Nanobody variants against a bacterial protein-tyrosine-phosphatase

The target is a bacterial protein-tyrosine-phosphatase: MIKILFICHGNICRSPMAEFVFRQIAERAGLADQFDVASAATTDEEIWNGYGNPVYPPVERLLRAHGMDPSEKRAALLTAGDYDVYDYFIGMDNENLRDMKRIFHGDPLHKCSLLMDYTTNPRPVADPWYTRDFQRTWNDVQEGCRGLLDVLKSRKDGD

The starting nanobody, numbered sequentially along its chain: DVQLVESGGGLVQPGGSLRLSCAASGFTLSDYQMGWFRQAPGKEREFIGAIWRRSGSTFYAVSVKGRFTISRDNSKNTLYLQMNSLRPEDTAVYYCAANEPSRSSSGSQKTYWGQGTLVTVSS

Predicted structure:
């Protein structure tokens, strides 16, 4: 069981999208039993006194349009203790990567990386909260998650 | 500087309706995530619902979804809670809250609370 935590700033747009997209791609490849997928935020901006905000409505609509139901997903905060629980921490941009390493006080086991680095065209996944282009973010996340699955399948170690 | 003042609480019969108001001062209401909490005697404070600062989209706790509606009037800097189909278990002190925007990786945030307004649902 490979444990993956997708990371973005607020955990309402990019990382929930990646969580659900990767889970669906793995399920369709017959690999659902090999992955445990979740997502979290580097900040508490979308977490109010312990209550996480739901997935942002344009993202929810995109997920539902593709057969996924994010209704139970709530923003969750990344903690230092998560480092010992998950195998991979996948950020969307360099800000996420810096913040993860700050939260973890380093990355001695080299668990942190960027989603689009698993593709042939490394680049950040733009934050649709600011760009308002949710379709572009969707396309990037689809490409990145497919690349990530392909790499993790080829790296398969003895479990 | 930041103040939240709730009003509109009172006694209402089961099945009735009530509208709470939260007047905000010292900040622009639409710049903050705003929401409602409640606390019944002897119980922990319960999240009711909130409104996103930018889009104005709302979301609710399961216990009130479909019965309660949050709205805001930016011209009056006021948040509202419309409560319909009230039940005795809705009896509580209702609090307005404002969550200051922050892009901090430390997990710190600042929440401002009103004084509360009592809602009693009883025959």
């Amino acid at each position: 069981m490979i444990k993956i935590l997708f990371i973005c700033h607020g955990n309402i747009c990019r990382s929930p999208m990646a969580e659900f997209v990767f889970r669906q791609i793995a399920e369709r490849a017959g690999l659902a039993d090999q992955f445990d997928v979740a997502s979290a935020a580097t900040t508490d901006e979308e977490i109010w006194n312990g209550y996480g905000n739901p997935v942002y409505p344009p993202v929810e609509r995109l997920l539902r349009a593709h057969g996924m139901d994010p209704s139970e997903k709530r923003a969750a905060l990344l903690t230092a203790g998560d480092y010992d629980v998950y195998d991979y921490f996948i950020g969307m941009d360099n800000e996420n990567l810096r913040d993860m390493k700050r939260i973890f006080h380093g990355d001695p086991l080299h668990k942190c990386s960027l989603l689009m680095d698993y593709t042939t065209n490394p680049r950040p996944v733009a934050d649709p909260w600011y760009t308002r282009d949710f379709q572009r973010t969707w396309n990037d996340v689809q490409e990145g998650c497919r690349g990530l699955l392909d790499v993790l399948k080829s790296r398969k170690d003895g479990d | 500087d930041v103040q939240l003042v709730e009003s509109g609480g009172g006694l209402v019969q089961p099945g009735g309706s009530l509208r709470l108001s939260c007047a905000a001062s010292g900040f622009t209401l639409s710049d903050y995530q705003m929401g409602w909490f409640r606390q019944a005697p002897g119980k922990e404070r319960e999240f009711i619902g909130a409104i996103w600062r930018r889009s104005g989209s709302t979301f609710y706790a399961v216990s009130v979804k479909g019965r309660f509606t949050i709205s805001r009037d930016n011209s009056k800097n006021t948040l509202y809670l419309q409560m319909n189909s009230l039940r005795p278990e809705d009896t509580a002190v209702y609090y307005c809250a404002a969550n200051e925007p922050s892009r901090s990786s430390s997990g710190s945030q600042k929440t401002y609370w009103g004084q509360g307004t009592l809602v009693t649902v009883s025959s």

Every structure and effect on binding described here is computed, not measured.

What do p.Arg54Ile in the binder's CDR2 and p.Ala97Tyr in CDR3 do? The starting design, the initial baseline, cannot be placed reliably on the target, so its contacts are unknown. The variant underperforms in silico. Its placement is also uncertain, leaving no structural explanation.

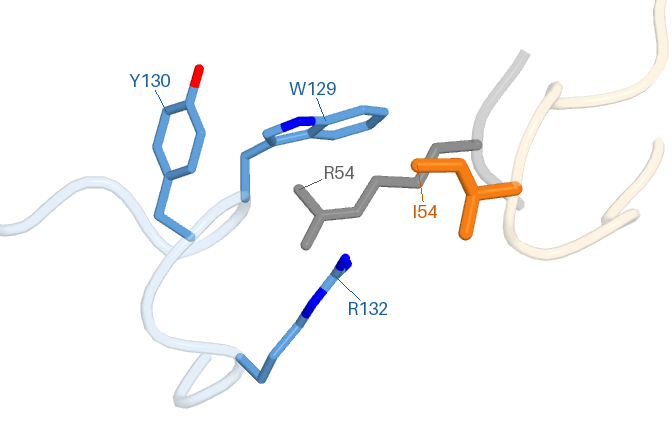
The p.Arg54Ile edit, with the old side chain gray, the new one orange, and target Trp129, Tyr130 and Arg132 blue. These views use one predicted model apiece and draw its polar contacts as dashes; the description keeps to bonds found in a majority of the models.

How does p.Ser108Arg fare, at a CDR3 serine with no known partner? It is about as likely to bind as the baseline, by the model, and is not kept. The arginine only grazes target Asp44, perhaps too lightly for their opposite charges to matter.

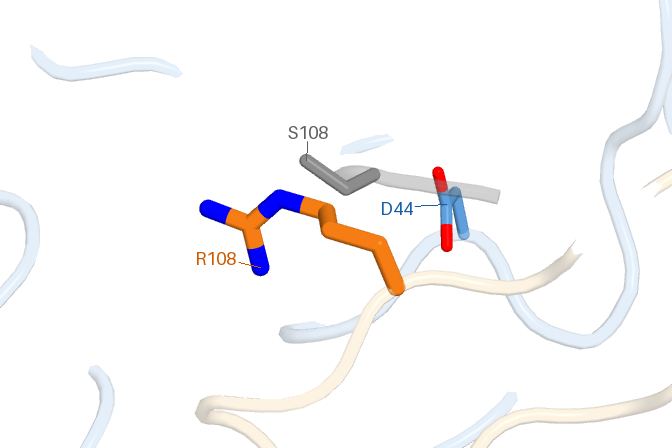
The p.Ser108Arg edit beside target Asp44.

What about p.Gly35Leu in CDR1 with p.Arg53Tyr in CDR2? Neither old residue has defined contacts. The calculation disfavors the pair, and without a dependable binding geometry the cause stays open.

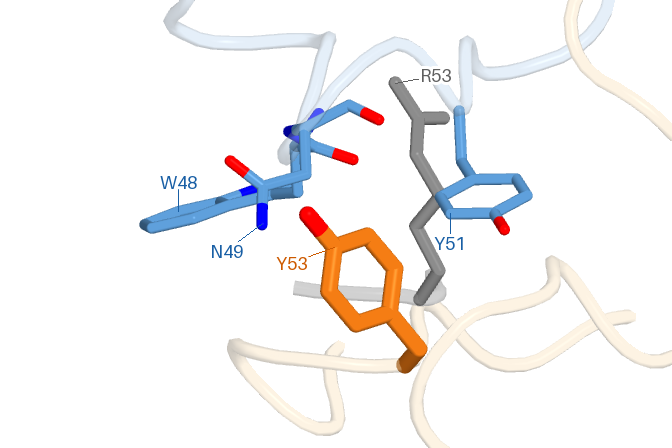
The p.Arg53Tyr edit near target Trp48, Asn49 and Tyr51, with the old binder overlaid on the new pose.

And if p.Gly35Leu is paired with neighboring p.Met34Phe, whose original contacts are equally unknown? The modelled interaction gets weaker. Both edits add bulk to CDR1, but the complex is too uncertain to show whether that matters.

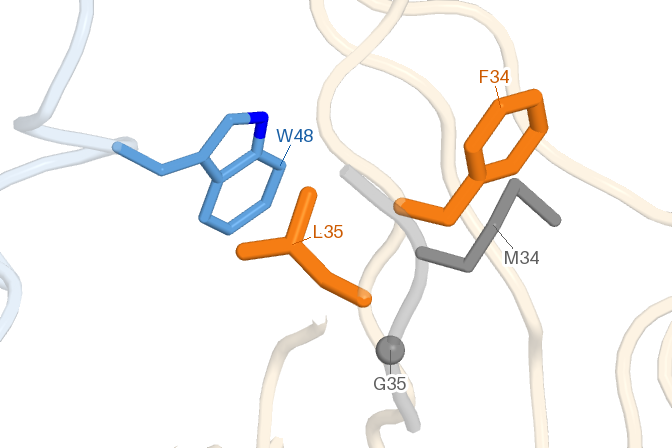
The p.Gly35Leu and p.Met34Phe edits with target Trp48.

What does p.Arg54Leu do alone, with the arginine's partners still undefined? It is expected to reduce affinity, so the starting design remains the baseline. No trustworthy contacts emerge, though the position may prefer a polar side chain.

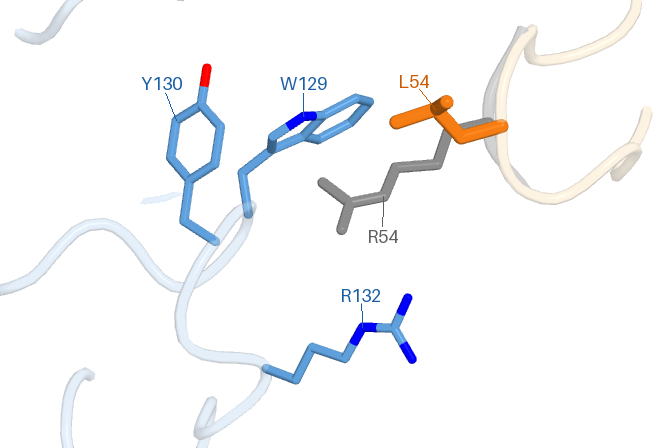
The p.Arg54Leu edit with target Trp129, Tyr130 and Arg132.

What follows from p.Ser106Glu, at another CDR3 serine without established contacts? The modelled interaction gets much stronger, and this variant becomes the baseline. The glutamate lies against target Arg102 and forms a salt bridge with it. Its reach, perhaps aided by its charge, seems to anchor the loop.

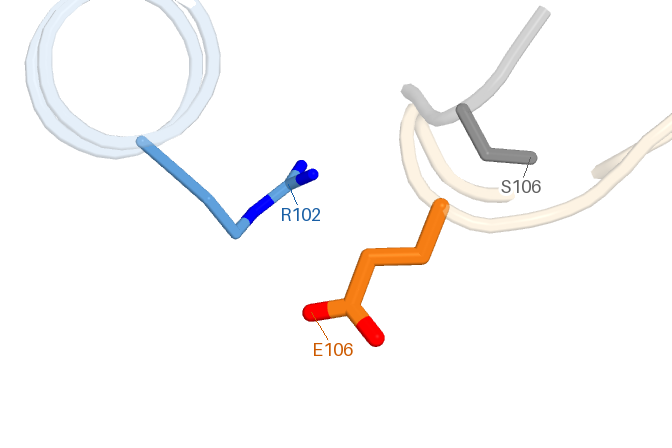
The p.Ser106Glu edit beside target Arg102.

How does CDR3 respond to p.Asn99Lys with p.Gln109Ser? Both old residues touch target Trp48, and the glutamine also hydrogen-bonds to the target backbone at Asp44 and Ile47. The variant outperforms the baseline in silico, and both edits are kept. Binder Lys99 takes over those backbone bonds, forms a salt bridge with target Asp44, and rests against Glu45 and Trp48. Binder Ser109 also hydrogen-bonds to Asp44. The shorter serine may make room for lysine at this acidic loop, but neither edit is tested alone.

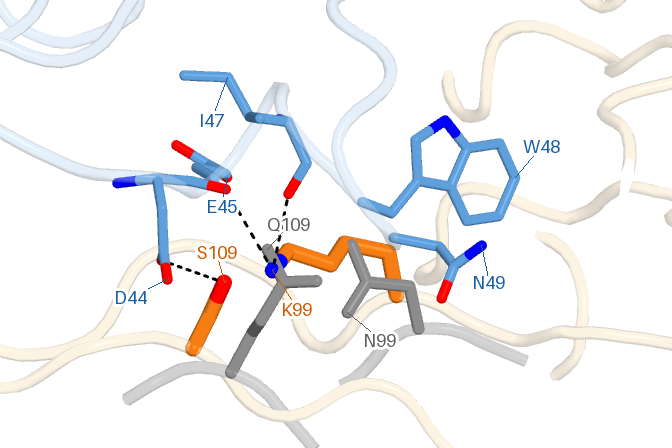
The p.Gln109Ser and p.Asn99Lys edits with target Asp44, Glu45, Ile47, Trp48 and Asn49.

What is the effect of p.Ser102Leu? This CDR3 serine touches target Glu45 and hydrogen-bonds to it through its own backbone. The edit is expected to enhance affinity and joins the baseline. Leucine preserves the bond and extends the packing to target Thr43. That added surface plausibly outweighs the loss of binder Lys99's salt bridge.

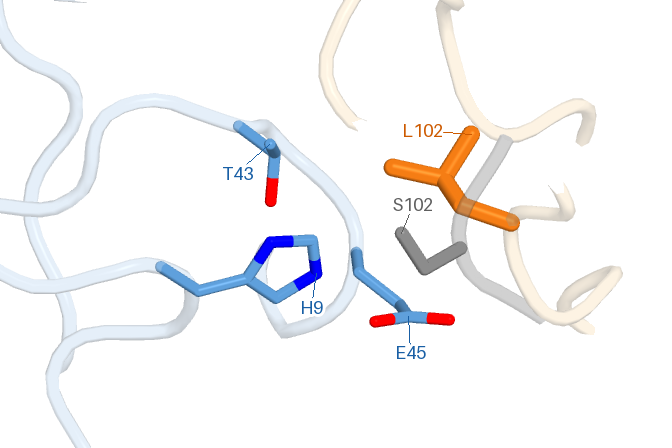
The p.Ser102Leu edit with target His9, Thr43 and Glu45.

What happens in CDR2 with p.Trp52Leu and p.Arg54Tyr? The tryptophan contacts target Ile12, Asn53, Pro54, Tyr56, Pro57 and Trp129 and hydrogen-bonds to Glu46. The arginine bonds to target Trp129's backbone, close to the like-charged Arg132. The variant is far less likely to bind, by the model. Leucine retains only target Tyr56 and Trp129, and tyrosine finds no lasting partner. Losing the broad indole ring and both hydrogen bonds is a likely cause.

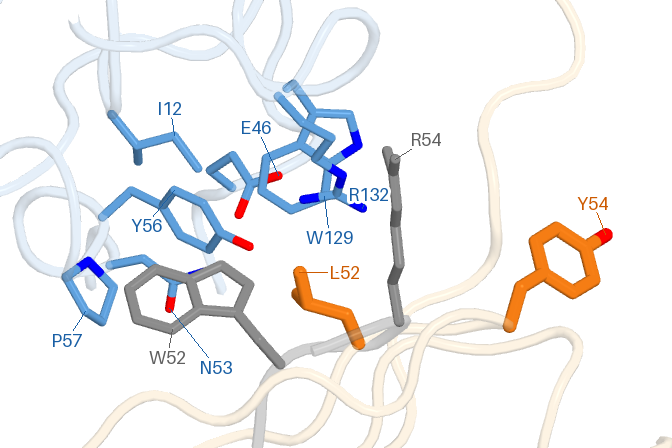
The p.Trp52Leu and p.Arg54Tyr edits with target Ile12, Glu46, Tyr56, Trp129 and Arg132.

How do p.Ala98Ile and p.Thr111Phe fare? Both old CDR3 residues just brush target Trp48. The calculation strongly disfavors the variant. Phenylalanine settles against target Trp48 and Asn49, isoleucine makes no stable contact, and binder Ser55 and Ser108 lose hydrogen bonds. The extra bulk may shift the surrounding interface.

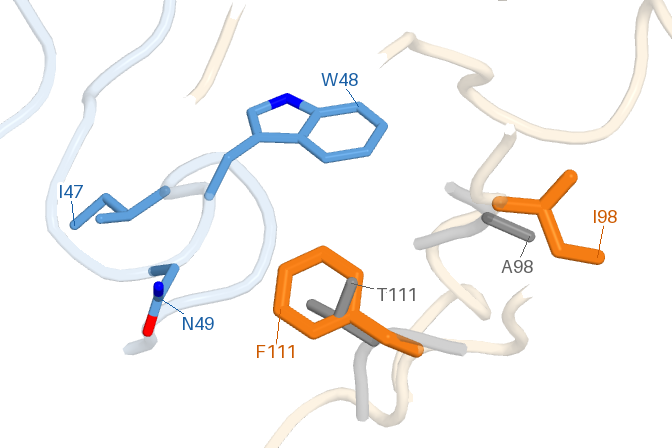
The p.Thr111Phe and p.Ala98Ile edits with target Ile47, Trp48 and Asn49.

What comes of p.Arg54Val with p.Leu102Lys? The arginine bonds to target Trp129's backbone, while the leucine covers Thr43 and Glu45. The modelled interaction gets weaker. Lysine keeps leucine's contacts and adds target His9, but valine merely skims Arg132, and binder Trp52 and Ser55 lose hydrogen bonds. A loosened CDR2 could be responsible, though either edit may contribute.

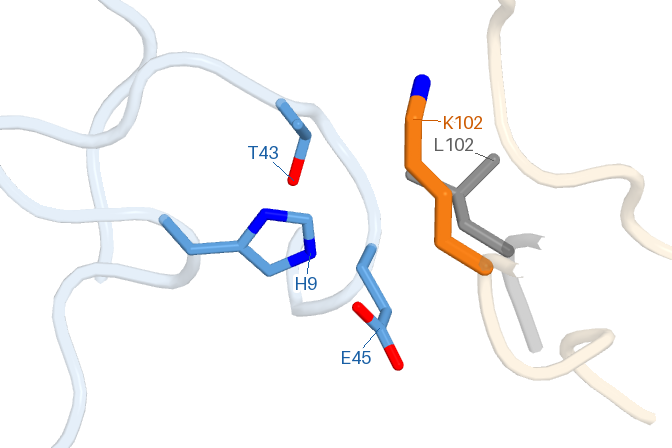
The p.Leu102Lys edit with target His9, Thr43 and Glu45.

What about p.Ala50His with p.Glu106Gln? The CDR2 alanine touches target Trp48, and the glutamate now simply rests against Arg102. Predicted affinity is about unchanged, so the baseline stays. Histidine adds contact with target Asn53 and Pro54, while binder framework residues Phe37 and Phe47 lose packing, possibly an even trade. Glutamine still meets target Arg102, suggesting that charge is dispensable there.

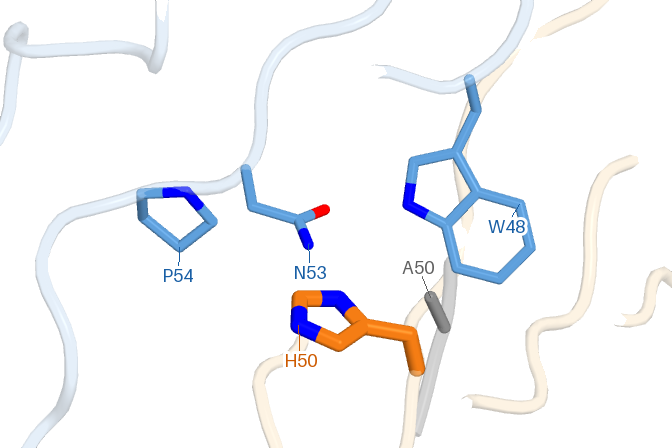
The p.Ala50His edit with target Trp48, Asn53 and Pro54.

Where do p.Gly35Ala and p.Arg53Glu lead? The glycine scarcely reaches target Trp48, while the arginine leans on Trp129 and forms a salt bridge with Glu45. The pair is favored by the calculation and carried forward. Alanine's methyl group meets target Trp48, and binder Gln33 gains hydrogen bonds to target Glu46 and Trp48. The glutamate keeps the Trp129 contact but sits near the negative Glu46. The new packing and bonds may offset that repulsion, although the edits' shares cannot be separated.

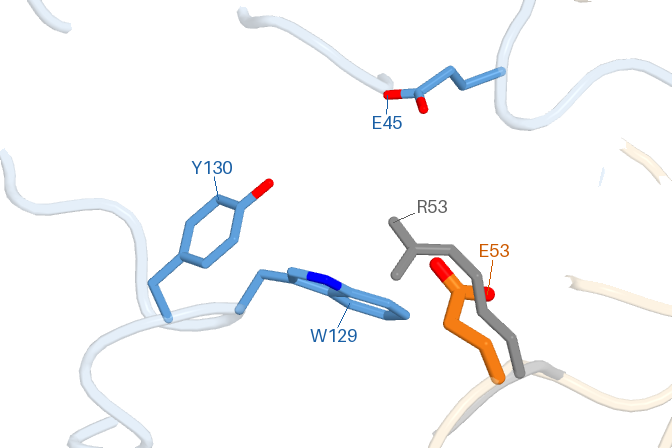
The p.Arg53Glu edit with target Glu45, Trp129 and Tyr130.

What do p.Ala97Ile and p.Pro101His do in CDR3? The alanine sits against target Trp48, and the proline lightly touches Glu45. The variant underperforms by a wide margin in silico. Isoleucine still meets Trp48, and both the histidine and binder Arg103 engage Glu45. However, binder Gln33 and Trp52 lose their bonds to target Glu46. Adding bulk and removing a rigid proline may rearrange CDR3 at its neighbors' expense.

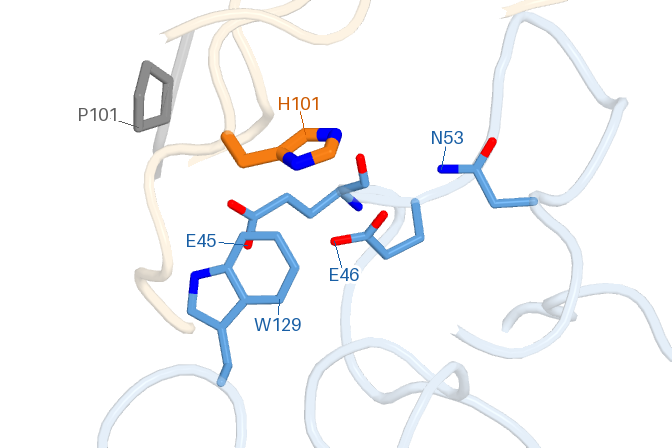
The p.Pro101His edit with target Glu45, Glu46, Asn53 and Trp129.

How about p.Ala35Ser with p.Glu53Tyr? The old residues touch target Trp48 and Trp129, respectively. The pair is expected to reduce affinity sharply. Both contacts persist and the repulsion with target Glu46 disappears, yet binder Gln33 loses hydrogen bonds to target Trp48 and Asn53. These positions may therefore help hold Gln33 in place.

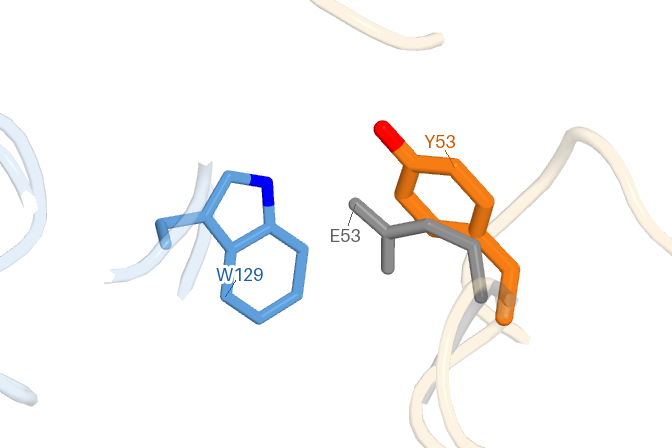
The p.Glu53Tyr edit beside target Trp129.

What does p.Glu53Val do alone? The glutamate lies against target Trp129, near Glu46. The variant is less likely to bind, by the model, and is set aside. Valine still touches Trp129, but binder Gln33 loses its bond to Glu46. Glutamate's advantage seems indirect, since its own contacts do not explain it.

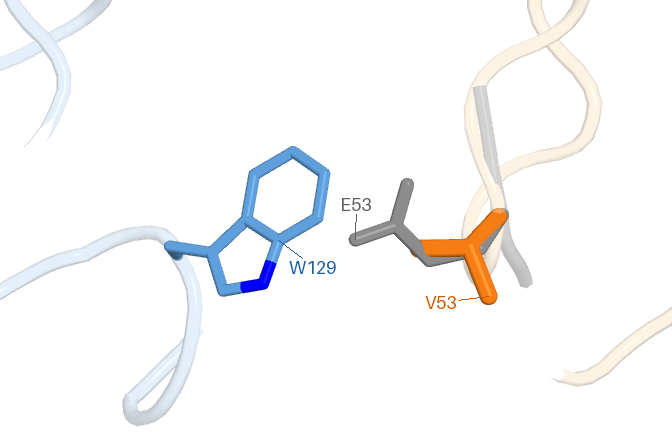
The p.Glu53Val edit beside target Trp129.

The best design overall carries p.Gly35Ala, p.Arg53Glu, p.Asn99Lys, p.Ser102Leu, p.Ser106Glu and p.Gln109Ser. It far outperforms the start in silico and has a confidently predicted interface. Its sequence is: DVQLVESGGGLVQPGGSLRLSCAASGFTLSDYQMAWFRQAPGKEREFIGAIWERSGSTFYAVSVKGRFTISRDNSKNTLYLQMNSLRPEDTAVYYCAAKEPLRSSEGSSKTYWGQGTLVTVSS

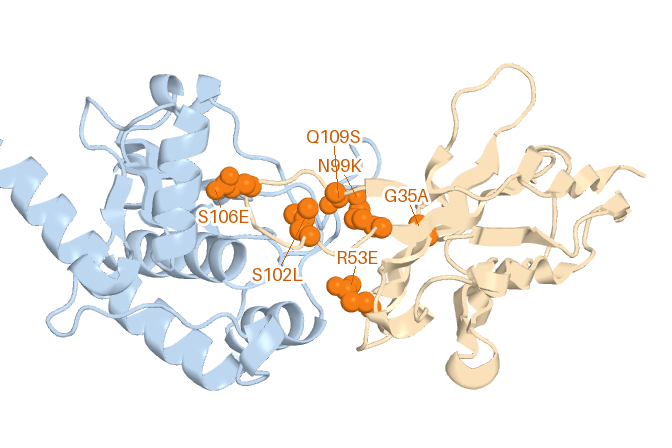
The whole final complex, with the target pale blue, the binder pale orange and side chains that differ from the start as orange spheres.

What does this target want from a binder? The predictions favor enclosing target Trp48 with small residues at binder Ala35 and Ala97, aromatic rings at Phe37 and Phe47, and the side chains of Gln33, Lys99 and Thr111. They also favor a broad aromatic at binder Trp52, which shares target Glu46 with Gln33 as a hydrogen-bond partner. Along the target's Thr43 to Ile47 stretch, the preferred binder residues are a long donor at Lys99 paired with a small polar Ser109, and a hydrophobic Leu102. Binder position 106 suits a long polar side chain reaching target Arg102, position 53 prefers glutamate to valine, and position 54 fares best as arginine.

The predictions argue against shrinking binder Trp52, replacing Pro101, or adding large side chains at positions 35, 97, 98 and 111, though these warnings all rest on paired edits. Variants that gain local contacts while losing the hydrogen bonds of binder Gln33, Trp52 or Ser55 are disfavored by the calculation.